Target, a nucleotidyltransferase domain-containing protein: MESGRKALEHLNNYRAVAERVKSLVKAYWGDAVVYVFGSAVEGRYTAASDIDILIVVDGVSKEEGDRVKALIYERIDAPIELHIASRDEFEGWYKRFIEVLEEV

Starting minibinder, 93 residues: PSKIDILVAQMKKSGLNVTKEDVKKILKKAKKESTDVDKVVKKFGRELAKLVVKKQAPGLSEEEKELLIEEIFAYLKWKFRPIIYRLVLEAQQ

The predicted pose of the binder on its target:
């Protein structure tokens, strides 16, 4: 599919995509830290892969997090998957089980 | 028009033929499985992909259908995620 070729272009250039996401995230949550992980960072992606983006921030309710993710998805035309974690979830799970986390 | 009407129209424009009733049924089913918006969005998108393959490529082998389902699901996850995400978010309220 034509979209598969464009998806691979974004996956090849995931850092640029992640920087755009980071800019949007920081407008809502100035103290958030943004990481990329998964197949894009590890170089094992296909045309069906997502760019996994982790937003580490405290004090964000589930409802606010979902609302902001909706806004980001509306503004970024790339195959992203957004994850929001508290600092505790980041330290307790992501850092322990995700081998490669690249800070944006 | 409703977000379901918009989704149906946009999917049809992309060659993915679904009805408003199909979308409503799949959304209801996906909402019953979880209150987590991300999980509902993924379930909803995958069920839409399965429906499209069942309707538009019934003659494929099960292996071929699964591959096509994954392709369509990936397409939906990217190109339709904004409207699907918003639709699910509103339906959870």
């Amino acid at each position: 599919m034509e979209s598969g070729r464009k998806a691979l272009e974004h996956l090849n250039n995931y850092r640029a995509v992640a920087e755009r996401v980071k800019s949007l995230v920081k407008a809502y949550w100035g103290d958030a830290v943004v990481y990329v992980f998964g197949s894009a960072v590890e170089g094992r992606y296909t045309a069906a892969s997502d760019i996994d983006i982790l937003i580490v921030v405290d004090g964000v309710s589930k409802e606010e997090g979902d609302r902001v993710k909706a806004l980001i998805y509306e503004r970024i035309d790339a195959p992203i998957e957004l994850h929001i974690a508290s600092r505790d979830e980041f330290e307790g799970w992501y850092k322990r089980f995700i081998e490669v986390l690249e800070e944006v | 028009p409703s977000k379901i009407d918009i989704l149906v129209a946009q999917m049809k424009k992309s060659g993915l033929n679904v009805t408003k009733e199909d979308v409503k049924k799949i959304l209801k089913k996906a909402k019953k499985e979880s209150t987590d918006v991300d999980k509902v969005v993924k379930k909803f998108g995958r069920e839409l992909a399965k429906l499209v393959v069942k309707k538009q490529a019934p003659g494929l082998s099960e292996e071929e259908k699964e591959l096509l389902i994954e392709e369509i699901f990936a397409y939906l996850k990217w190109k339709f995620r904004p409207i699907i995400y918003r639709l699910v978010l509103e339906a959870q309220q």

Every structure and every effect on binding described here was computed, not measured.

The first mutant carried Lys79Asn in helix 4 of the binder, where the lysine formed a salt bridge with target Asp77. It was predicted to bind far worse than the starting design, which remained the parent. Asn79 had no lasting partner, and neighbouring binder Trp78 lost its packing against target Lys6 and His10 and its hydrogen bond to Asp77. A short, neutral amide cannot reproduce the charge pair, which may also have helped seat the tryptophan.

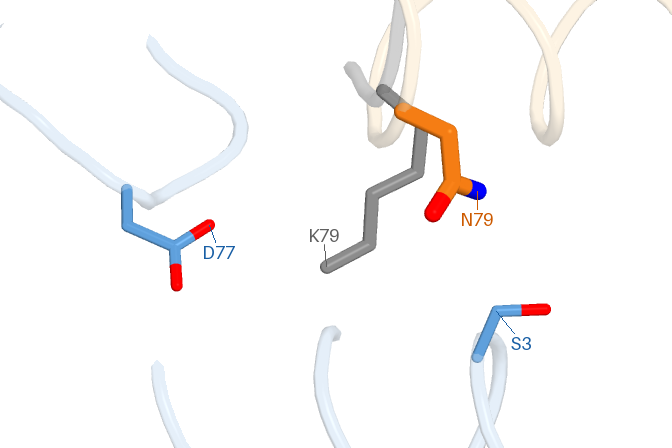
Lys79Asn near target Ser3 and Asp77, with the old side chain in gray, the new one in orange and target residues in blue. Only one of the repeated predictions is pictured each time, with dashes for its possible hydrogen bonds; the text counts only contacts that most of the models share.

Gly45Ser/Tyr85Phe combined two replacements. Gly45, in helix 3, did not engage the target, while Tyr85, in helix 4, hydrogen-bonded to target Asp66 and lay against Lys69, Ala70 and Tyr73. This mutant was expected to be a stronger binder and became the parent. Ser45 made no contact either. Phe85 kept the ring's packing and extended it to target Asp66, and binder Arg86 settled against target Ala70 and Glu74. The patch seemed to need the ring more than the hydroxyl, although serine may also have steadied helix 3, and neither replacement could be credited alone.

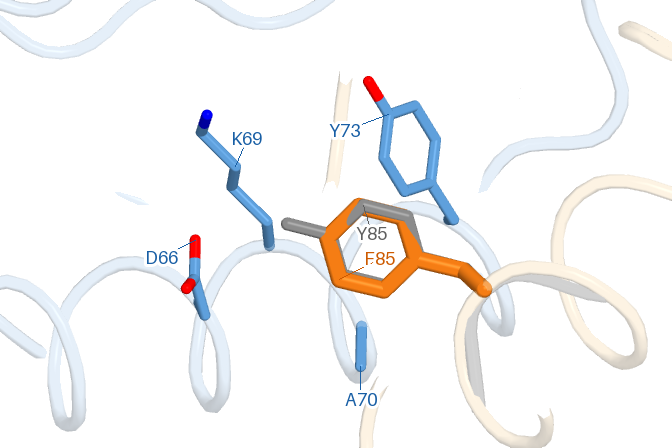
Tyr85Phe among target Asp66, Lys69, Ala70 and Tyr73.

Lys25Glu reversed a charge in binder helix 2, at a position with no persistent target contact. Predicted binding was essentially unchanged, and the parent was kept. The glutamate also stayed clear of the target, which probably explained why its charge mattered so little.

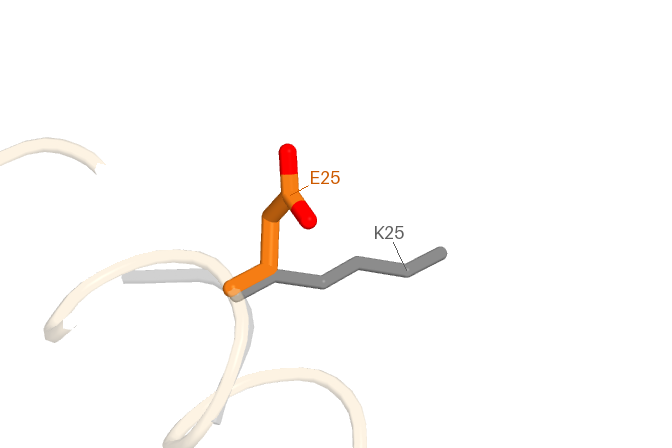
Lys25Glu, with no target residue near enough to be drawn.

Asp36Leu replaced a binder loop residue that formed a salt bridge with target Lys62. The mutant was predicted to bind about as well as the parent and was not carried forward. Leucine only grazed Lys62. The charge pair apparently contributed little, as is common when water competes for both partners.

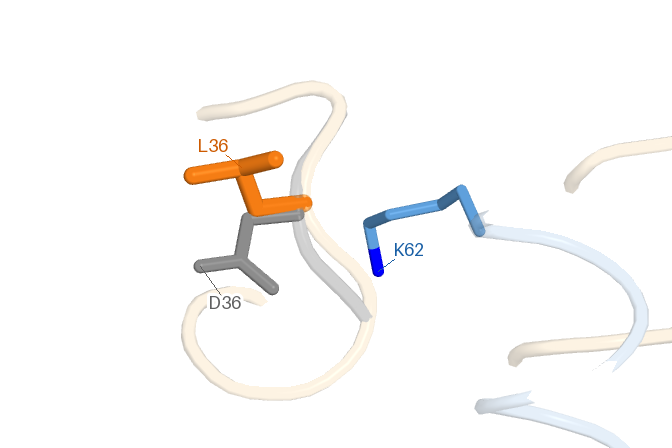
Asp36Leu beside target Lys62.

Trp78Met altered a helix 4 residue that nestled among target Lys6, Ala7, His10, Asp77, Ala78 and Pro79 and hydrogen-bonded to Asp77. The replacement was predicted to destabilize the complex and was dropped. Methionine reached only target Ser3 and Ala7. Binder Lys79 also lost its salt bridge to target Asp77, and binder Arg86 its packing against target Ala70 and Glu74. A slim, flexible chain probably could not stand in for the broad indole and its hydrogen-bond donor.

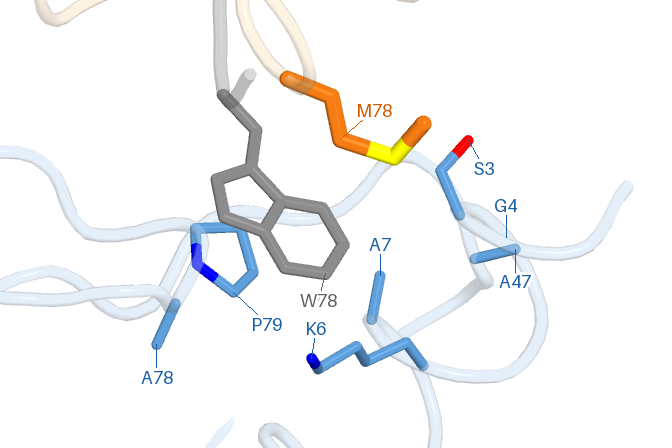
Trp78Met with target residues including Ser3, Lys6, Ala7, Ala78 and Pro79.

Asn17Glu changed a binder loop residue that had no regular partner on the target. The mutant was predicted to bind better and became the new parent. Glu17 was likewise out of contact. Elsewhere, binder Lys77 gained a hydrogen bond to the backbone of target Ala48, while binder Arg86 stopped packing against target Glu74 but kept their salt bridge. The benefit was presumably indirect, since these shifts did not clearly account for it.

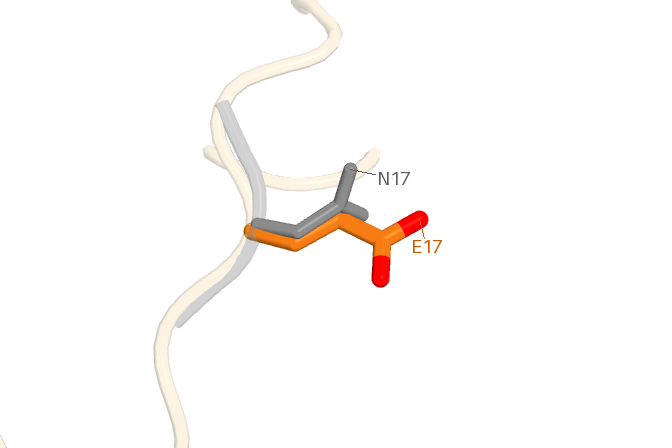
Asn17Glu, with no target residue within drawing range.

In Phe44Met, the replaced residue lay in binder helix 3 and made no sustained contact with the target. The change was predicted to stabilize the complex, so it joined Gly45Ser, Tyr85Phe and Asn17Glu in the parent. Met44 did not engage the target, and the interface contacts offered no explanation. An adjustment in the binder's own packing was one possibility.

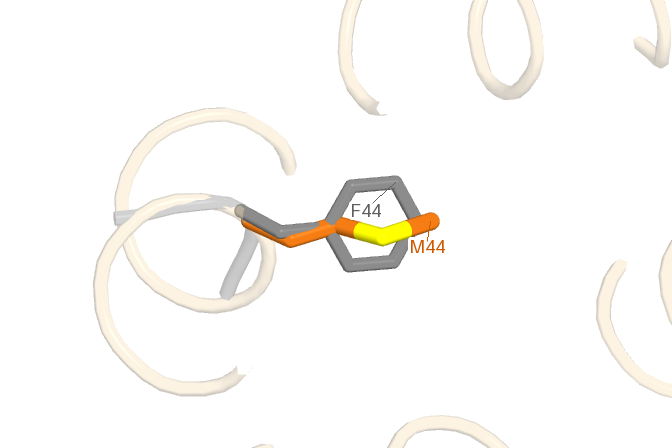
Phe44Met, with no target residue close enough to appear.

Phe85Lys put a charged chain in place of the helix 4 ring that rested on target Asp66, Lys69, Ala70 and Tyr73. The mutant was expected to be a far weaker binder and was set aside. It could not be placed reliably on the target, so its contacts were unknown. Loss of the flat nonpolar surface, perhaps with repulsion from target Lys69, was a plausible cause.

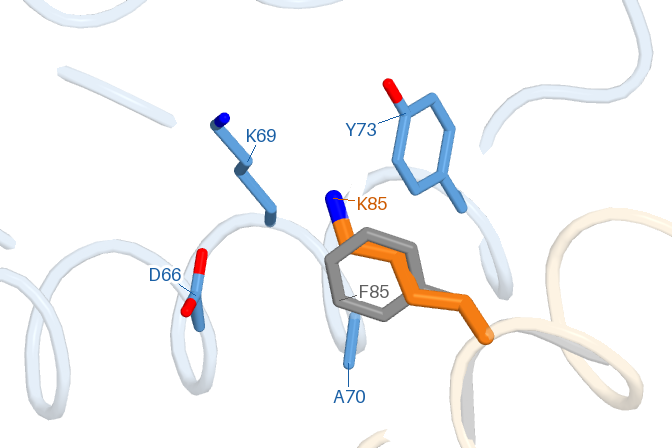
Phe85Lys laid onto the parent's pose, with target Asp66, Lys69, Ala70 and Tyr73.

Both replacements in Glu71Phe/Lys77Arg fell in helix 4. Binder Glu71 only brushed target Met1, whereas binder Lys77 packed against target Asp50, formed a salt bridge with it and hydrogen-bonded to the backbone of Ala48. The pair was predicted to bind worse, and the parent stood. Phe71 made glancing contact with target Ser3, and Arg77 kept both polar interactions but lost the packing. A largely exposed phenyl ring or a poorer fit of the bulkier arginine could have been responsible.

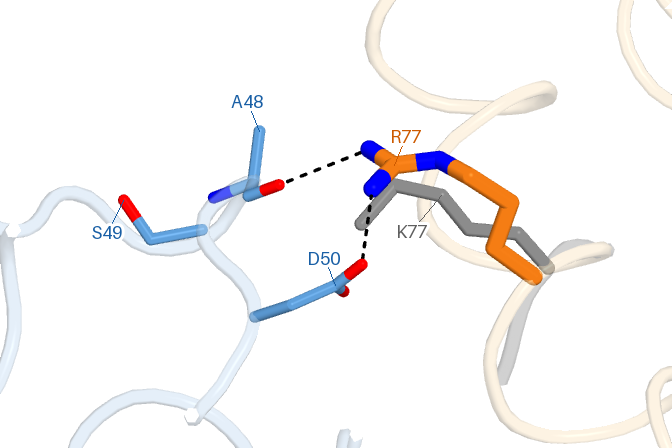
Lys77Arg next to target Ala48, Ser49 and Asp50.

Trp78Met was then tried on the current parent. Here the tryptophan still lay among target Lys6, Ala7, His10 and Asp77 to Pro79, and it hydrogen-bonded to the backbone of Ala78 as well as to Asp77. This time the mutant was predicted to bind far worse, and it was again discarded. Methionine retained only target Pro79. The salt bridge from binder Lys79 to target Asp77 disappeared, as did the contact of binder Arg86 with target Ala70. In both backgrounds, a hydrophobic side chain without the indole's shape seemed insufficient.

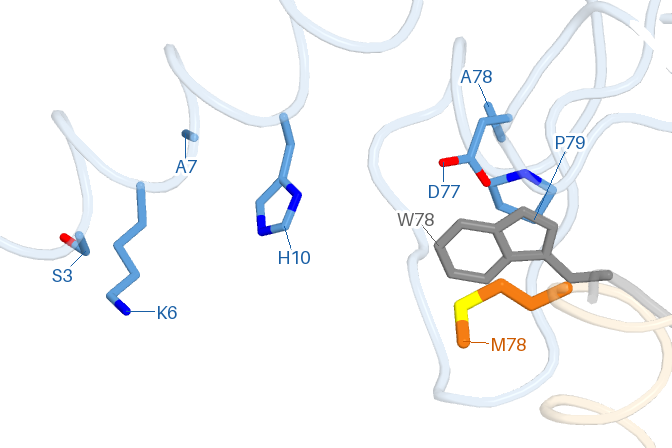
Trp78Met among target Ser3, Lys6, Ala7, His10, Asp77, Ala78 and Pro79.

Tyr75Pro replaced a helix 4 tyrosine that leaned on target Ser3. A weaker binder was expected, and the parent was retained. Proline found no target partner, binder Trp78 lost its hydrogen bond to target Asp77, and binder Arg86 came away from target Ala70. Proline lacks the backbone NH that a helix uses for hydrogen bonding, so distortion of the binding helix may have added to the loss of the ring.

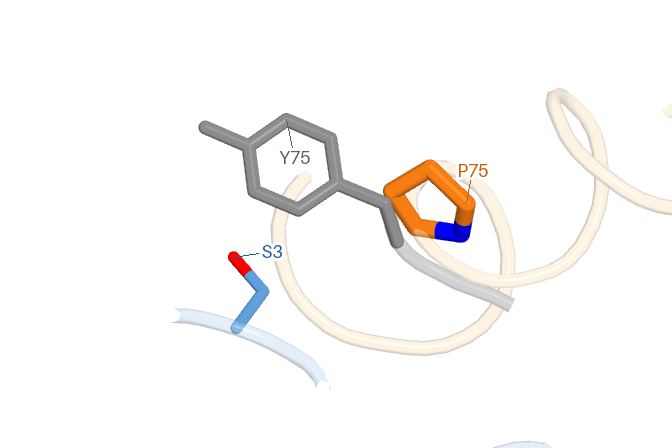
Tyr75Pro beside target Ser3.

Phe85Ser/Arg86Gln changed adjacent helix 4 residues. The phenylalanine covered target Asp66, Lys69, Ala70 and Tyr73, and the arginine touched Ala70 and formed a salt bridge with Glu74. Together the replacements were predicted to destabilize the complex greatly, and neither was kept. Ser85 scarcely reached target Ala70 and Tyr73, and Gln86 held Glu74 through a hydrogen bond. Binder Arg81 switched its salt bridge from target Asp50 to Glu81 and hydrogen-bonded to Tyr73, while binder Asp38 came near the like charge of target Glu81. The new polar contacts apparently could not make up for the lost packing and charge pairing, though each replacement's share was unresolved.

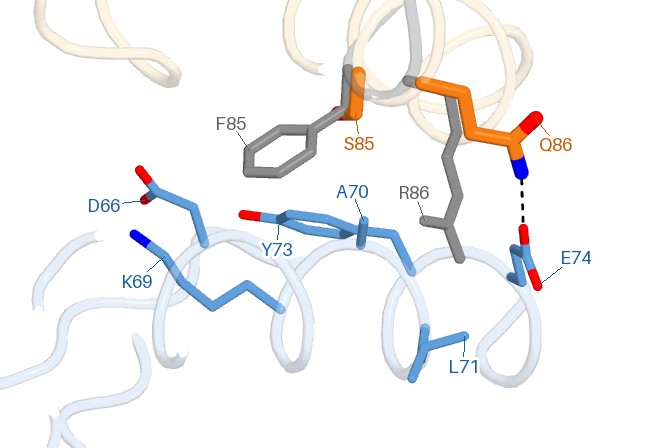
Phe85Ser/Arg86Gln facing target residues including Asp66, Lys69, Ala70, Tyr73 and Glu74.

Pro82Val/Phe85Val placed two valines in helix 4, where the proline had sat against target Tyr73 and Glu74 and the phenylalanine against Asp66, Lys69, Ala70 and Tyr73. The mutant was predicted to bind worse and was not adopted. Val82 touched only target Tyr73, and Val85 only Ala70 and Tyr73. Target Lys62 traded its salt bridge with binder Asp36 for a hydrogen bond to the backbone of binder Thr35. Binder Arg86 left target Ala70, and binder Asp38 no longer lay near target Asp66. The short, branched side chains probably covered too little of the target helix.

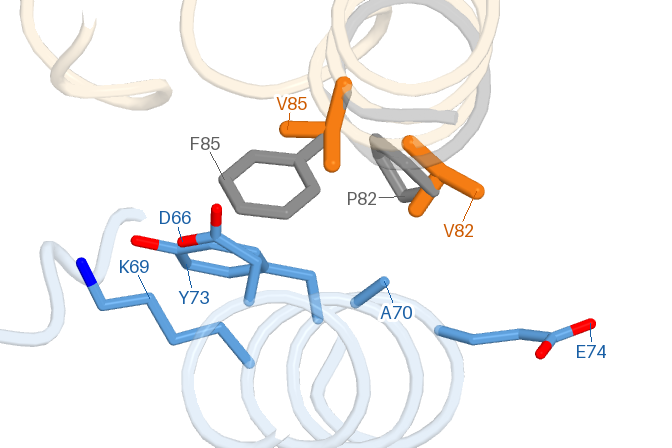
Pro82Val/Phe85Val with target Asp66, Lys69, Ala70, Tyr73 and Glu74.

Asp38Asn neutralized a helix 3 residue that formed a salt bridge with target Lys69 but also lay close to the negative charge of Asp66. No appreciable change in binding was predicted, so the parent stayed. Asn38 rested against target Glu81 and hydrogen-bonded to the backbone of Leu82. New salt bridges linked binder Lys42 to target Asp50 and binder Arg81 to target Glu81, while binder Asp36 and Val37 let go of target Lys62 and Asp66, respectively. Gains and losses seemed to cancel.

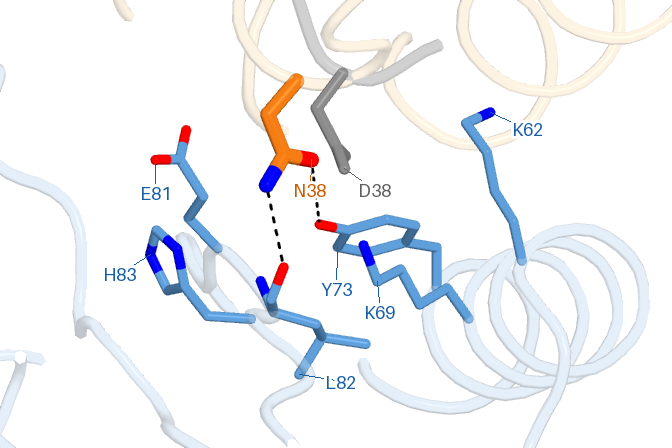
Asp38Asn with target residues including Lys62, Lys69, Glu81 and Leu82.

Pro82Tyr/Phe85Trp brought larger aromatic side chains to two helix 4 positions. The proline had rested on target Tyr73 and Glu74, and the phenylalanine on Asp66, Lys69, Ala70 and Tyr73. The mutant was predicted to bind far worse, and the parent was kept. Both new rings retained those partners, and Trp85 added a hydrogen bond to the backbone of target Asp66. Only the hydrogen bond from binder Lys77 to the backbone of target Ala48 was lost, so the contacts hardly explained the size of the effect. The extra bulk at either position may have disturbed the seating of the helix.

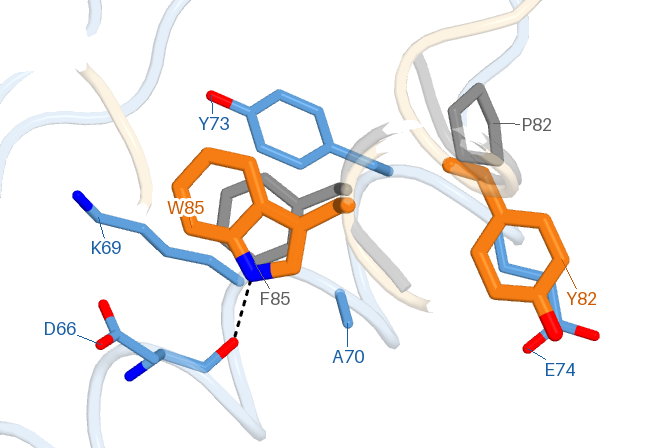
Pro82Tyr/Phe85Trp against target Asp66, Lys69, Ala70, Tyr73 and Glu74.

Ala74Met lengthened a helix 4 side chain that sat against target Ala48. The result was expected to be a much weaker binder and was dropped. Methionine still touched Ala48 and no other contact changed, so the contacts did not explain the large effect. There may have been room for little more than a methyl group beside this target loop.

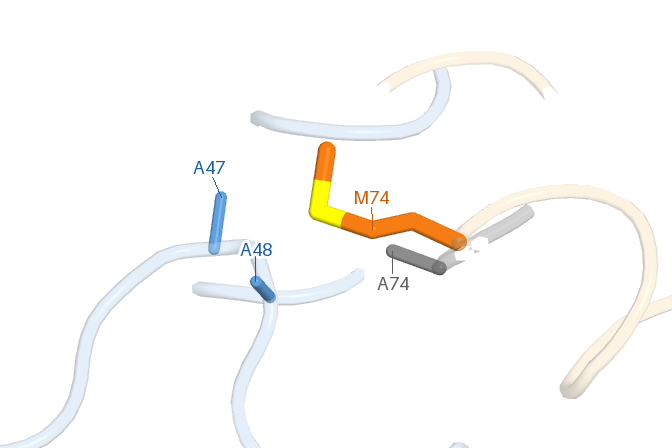
Ala74Met beside target Ala47 and Ala48.

Asp36Leu was repeated on the current parent, in which the loop aspartate still paired with target Lys62. Predicted binding again stayed about the same, and the aspartate was kept. Leucine made only marginal contact with Lys62. Agreement across two backgrounds supported the inference that this salt bridge was dispensable.

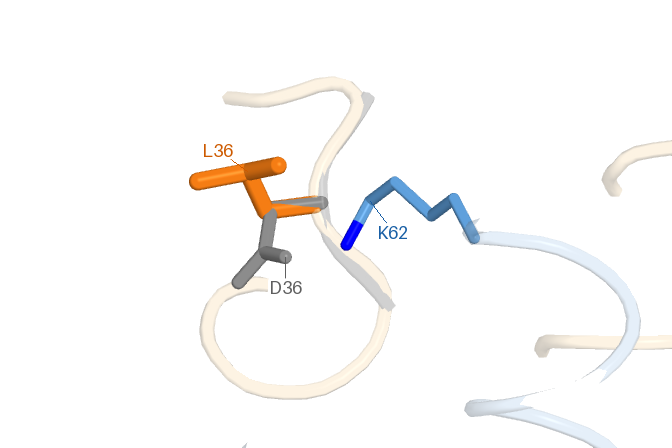
Asp36Leu next to target Lys62.

Trp78Lys introduced a positive charge in helix 4, where the indole lay among target Lys6, Ala7, His10 and Asp77 to Pro79 and hydrogen-bonded to Asp77 and the backbone of Ala78. It was predicted to destabilize the complex severely and was not kept. Lysine touched target Pro79 and hydrogen-bonded to the backbone of Ala47, without pairing with Asp77. Binder Lys42 and Lys77 lost their salt bridges to target Glu81 and Asp50, respectively, and binder Tyr75 came off target Ser3. As with methionine, a narrow chain probably could not fill the space of the indole.

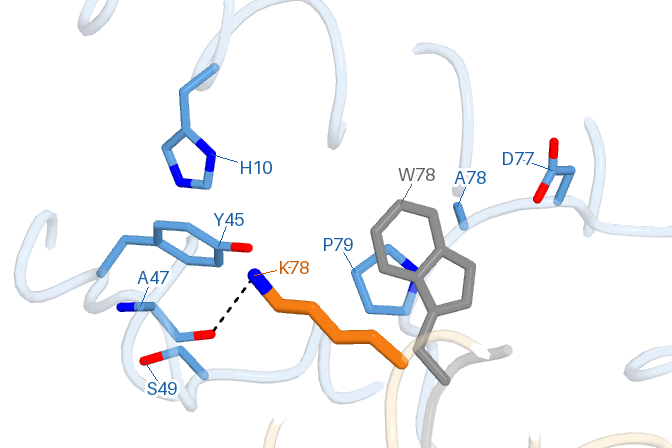
Trp78Lys with target residues including His10, Ala47, Asp77, Ala78 and Pro79.

Arg81Ser shortened a helix 4 side chain that formed a salt bridge with target Asp50 and lay along Tyr73. The mutant was expected to be a far weaker binder, and the parent remained. Serine only skimmed Tyr73, and binder Lys77 lost its hydrogen bond to the backbone of target Ala48. It likely lacked both the reach and the charge that let arginine engage the aromatic ring and the acidic loop at once.

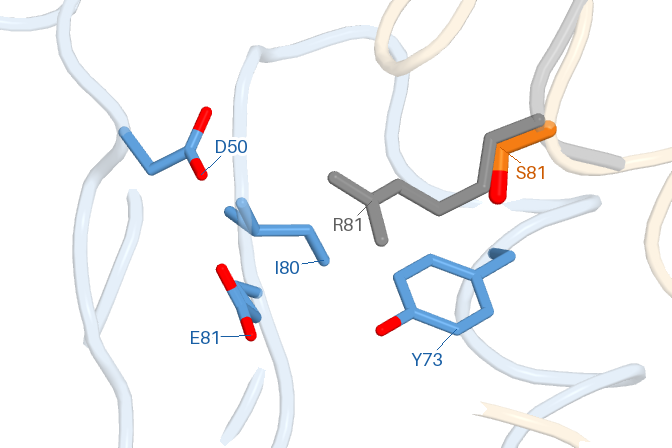
Arg81Ser near target Asp50, Tyr73, Ile80 and Glu81.

The best design overall was Asn17Glu/Phe44Met/Gly45Ser/Tyr85Phe. It was predicted to bind far better than the starting design, with a confidently modelled interface.

Final minibinder: PSKIDILVAQMKKSGLEVTKEDVKKILKKAKKESTDVDKVVKKMSRELAKLVVKKQAPGLSEEEKELLIEEIFAYLKWKFRPIIFRLVLEAQQ

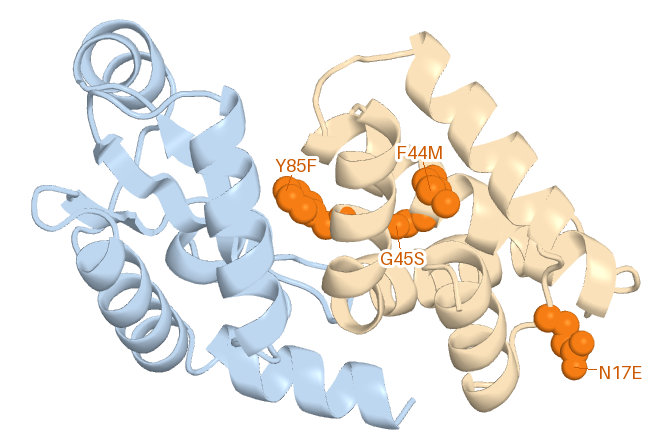
The whole final complex, with the target in pale blue, the binder in pale orange and the side chains that differ from the start as orange spheres.

The predictions favored an interface carried by binder helix 4, with two aromatic anchors. One was tryptophan at 78, set between the target helix bearing Lys6, Ala7 and His10 and the loop from Asp77 to Pro79. The other was a phenyl ring at 85, lying across target Asp66, Lys69, Ala70 and Tyr73. Around them, long positive side chains met the target's acids, with binder Lys79 at target Asp77 and binder Arg81 at target Asp50. Binder Lys77 and Arg86, facing target Asp50 and Glu74, fitted the same pattern, although they were changed only in double mutants, as was the compact binder Pro82. A small alanine was preferred at binder position 74, and tyrosine over proline at 75.

The predictions argued against narrow chains at binder position 78, lysine at 85, short neutral residues at 79 or 81 and added bulk at 74. Double mutants that shrank or enlarged the side chain at 85 also fared poorly. The replacements tried at binder positions 25, 36 and 38 made little difference. Three of the four retained replacements, at 17, 44 and 45, had no lasting target contact, so the predictions favored keeping the binding face nearly intact while adjusting the scaffold behind it.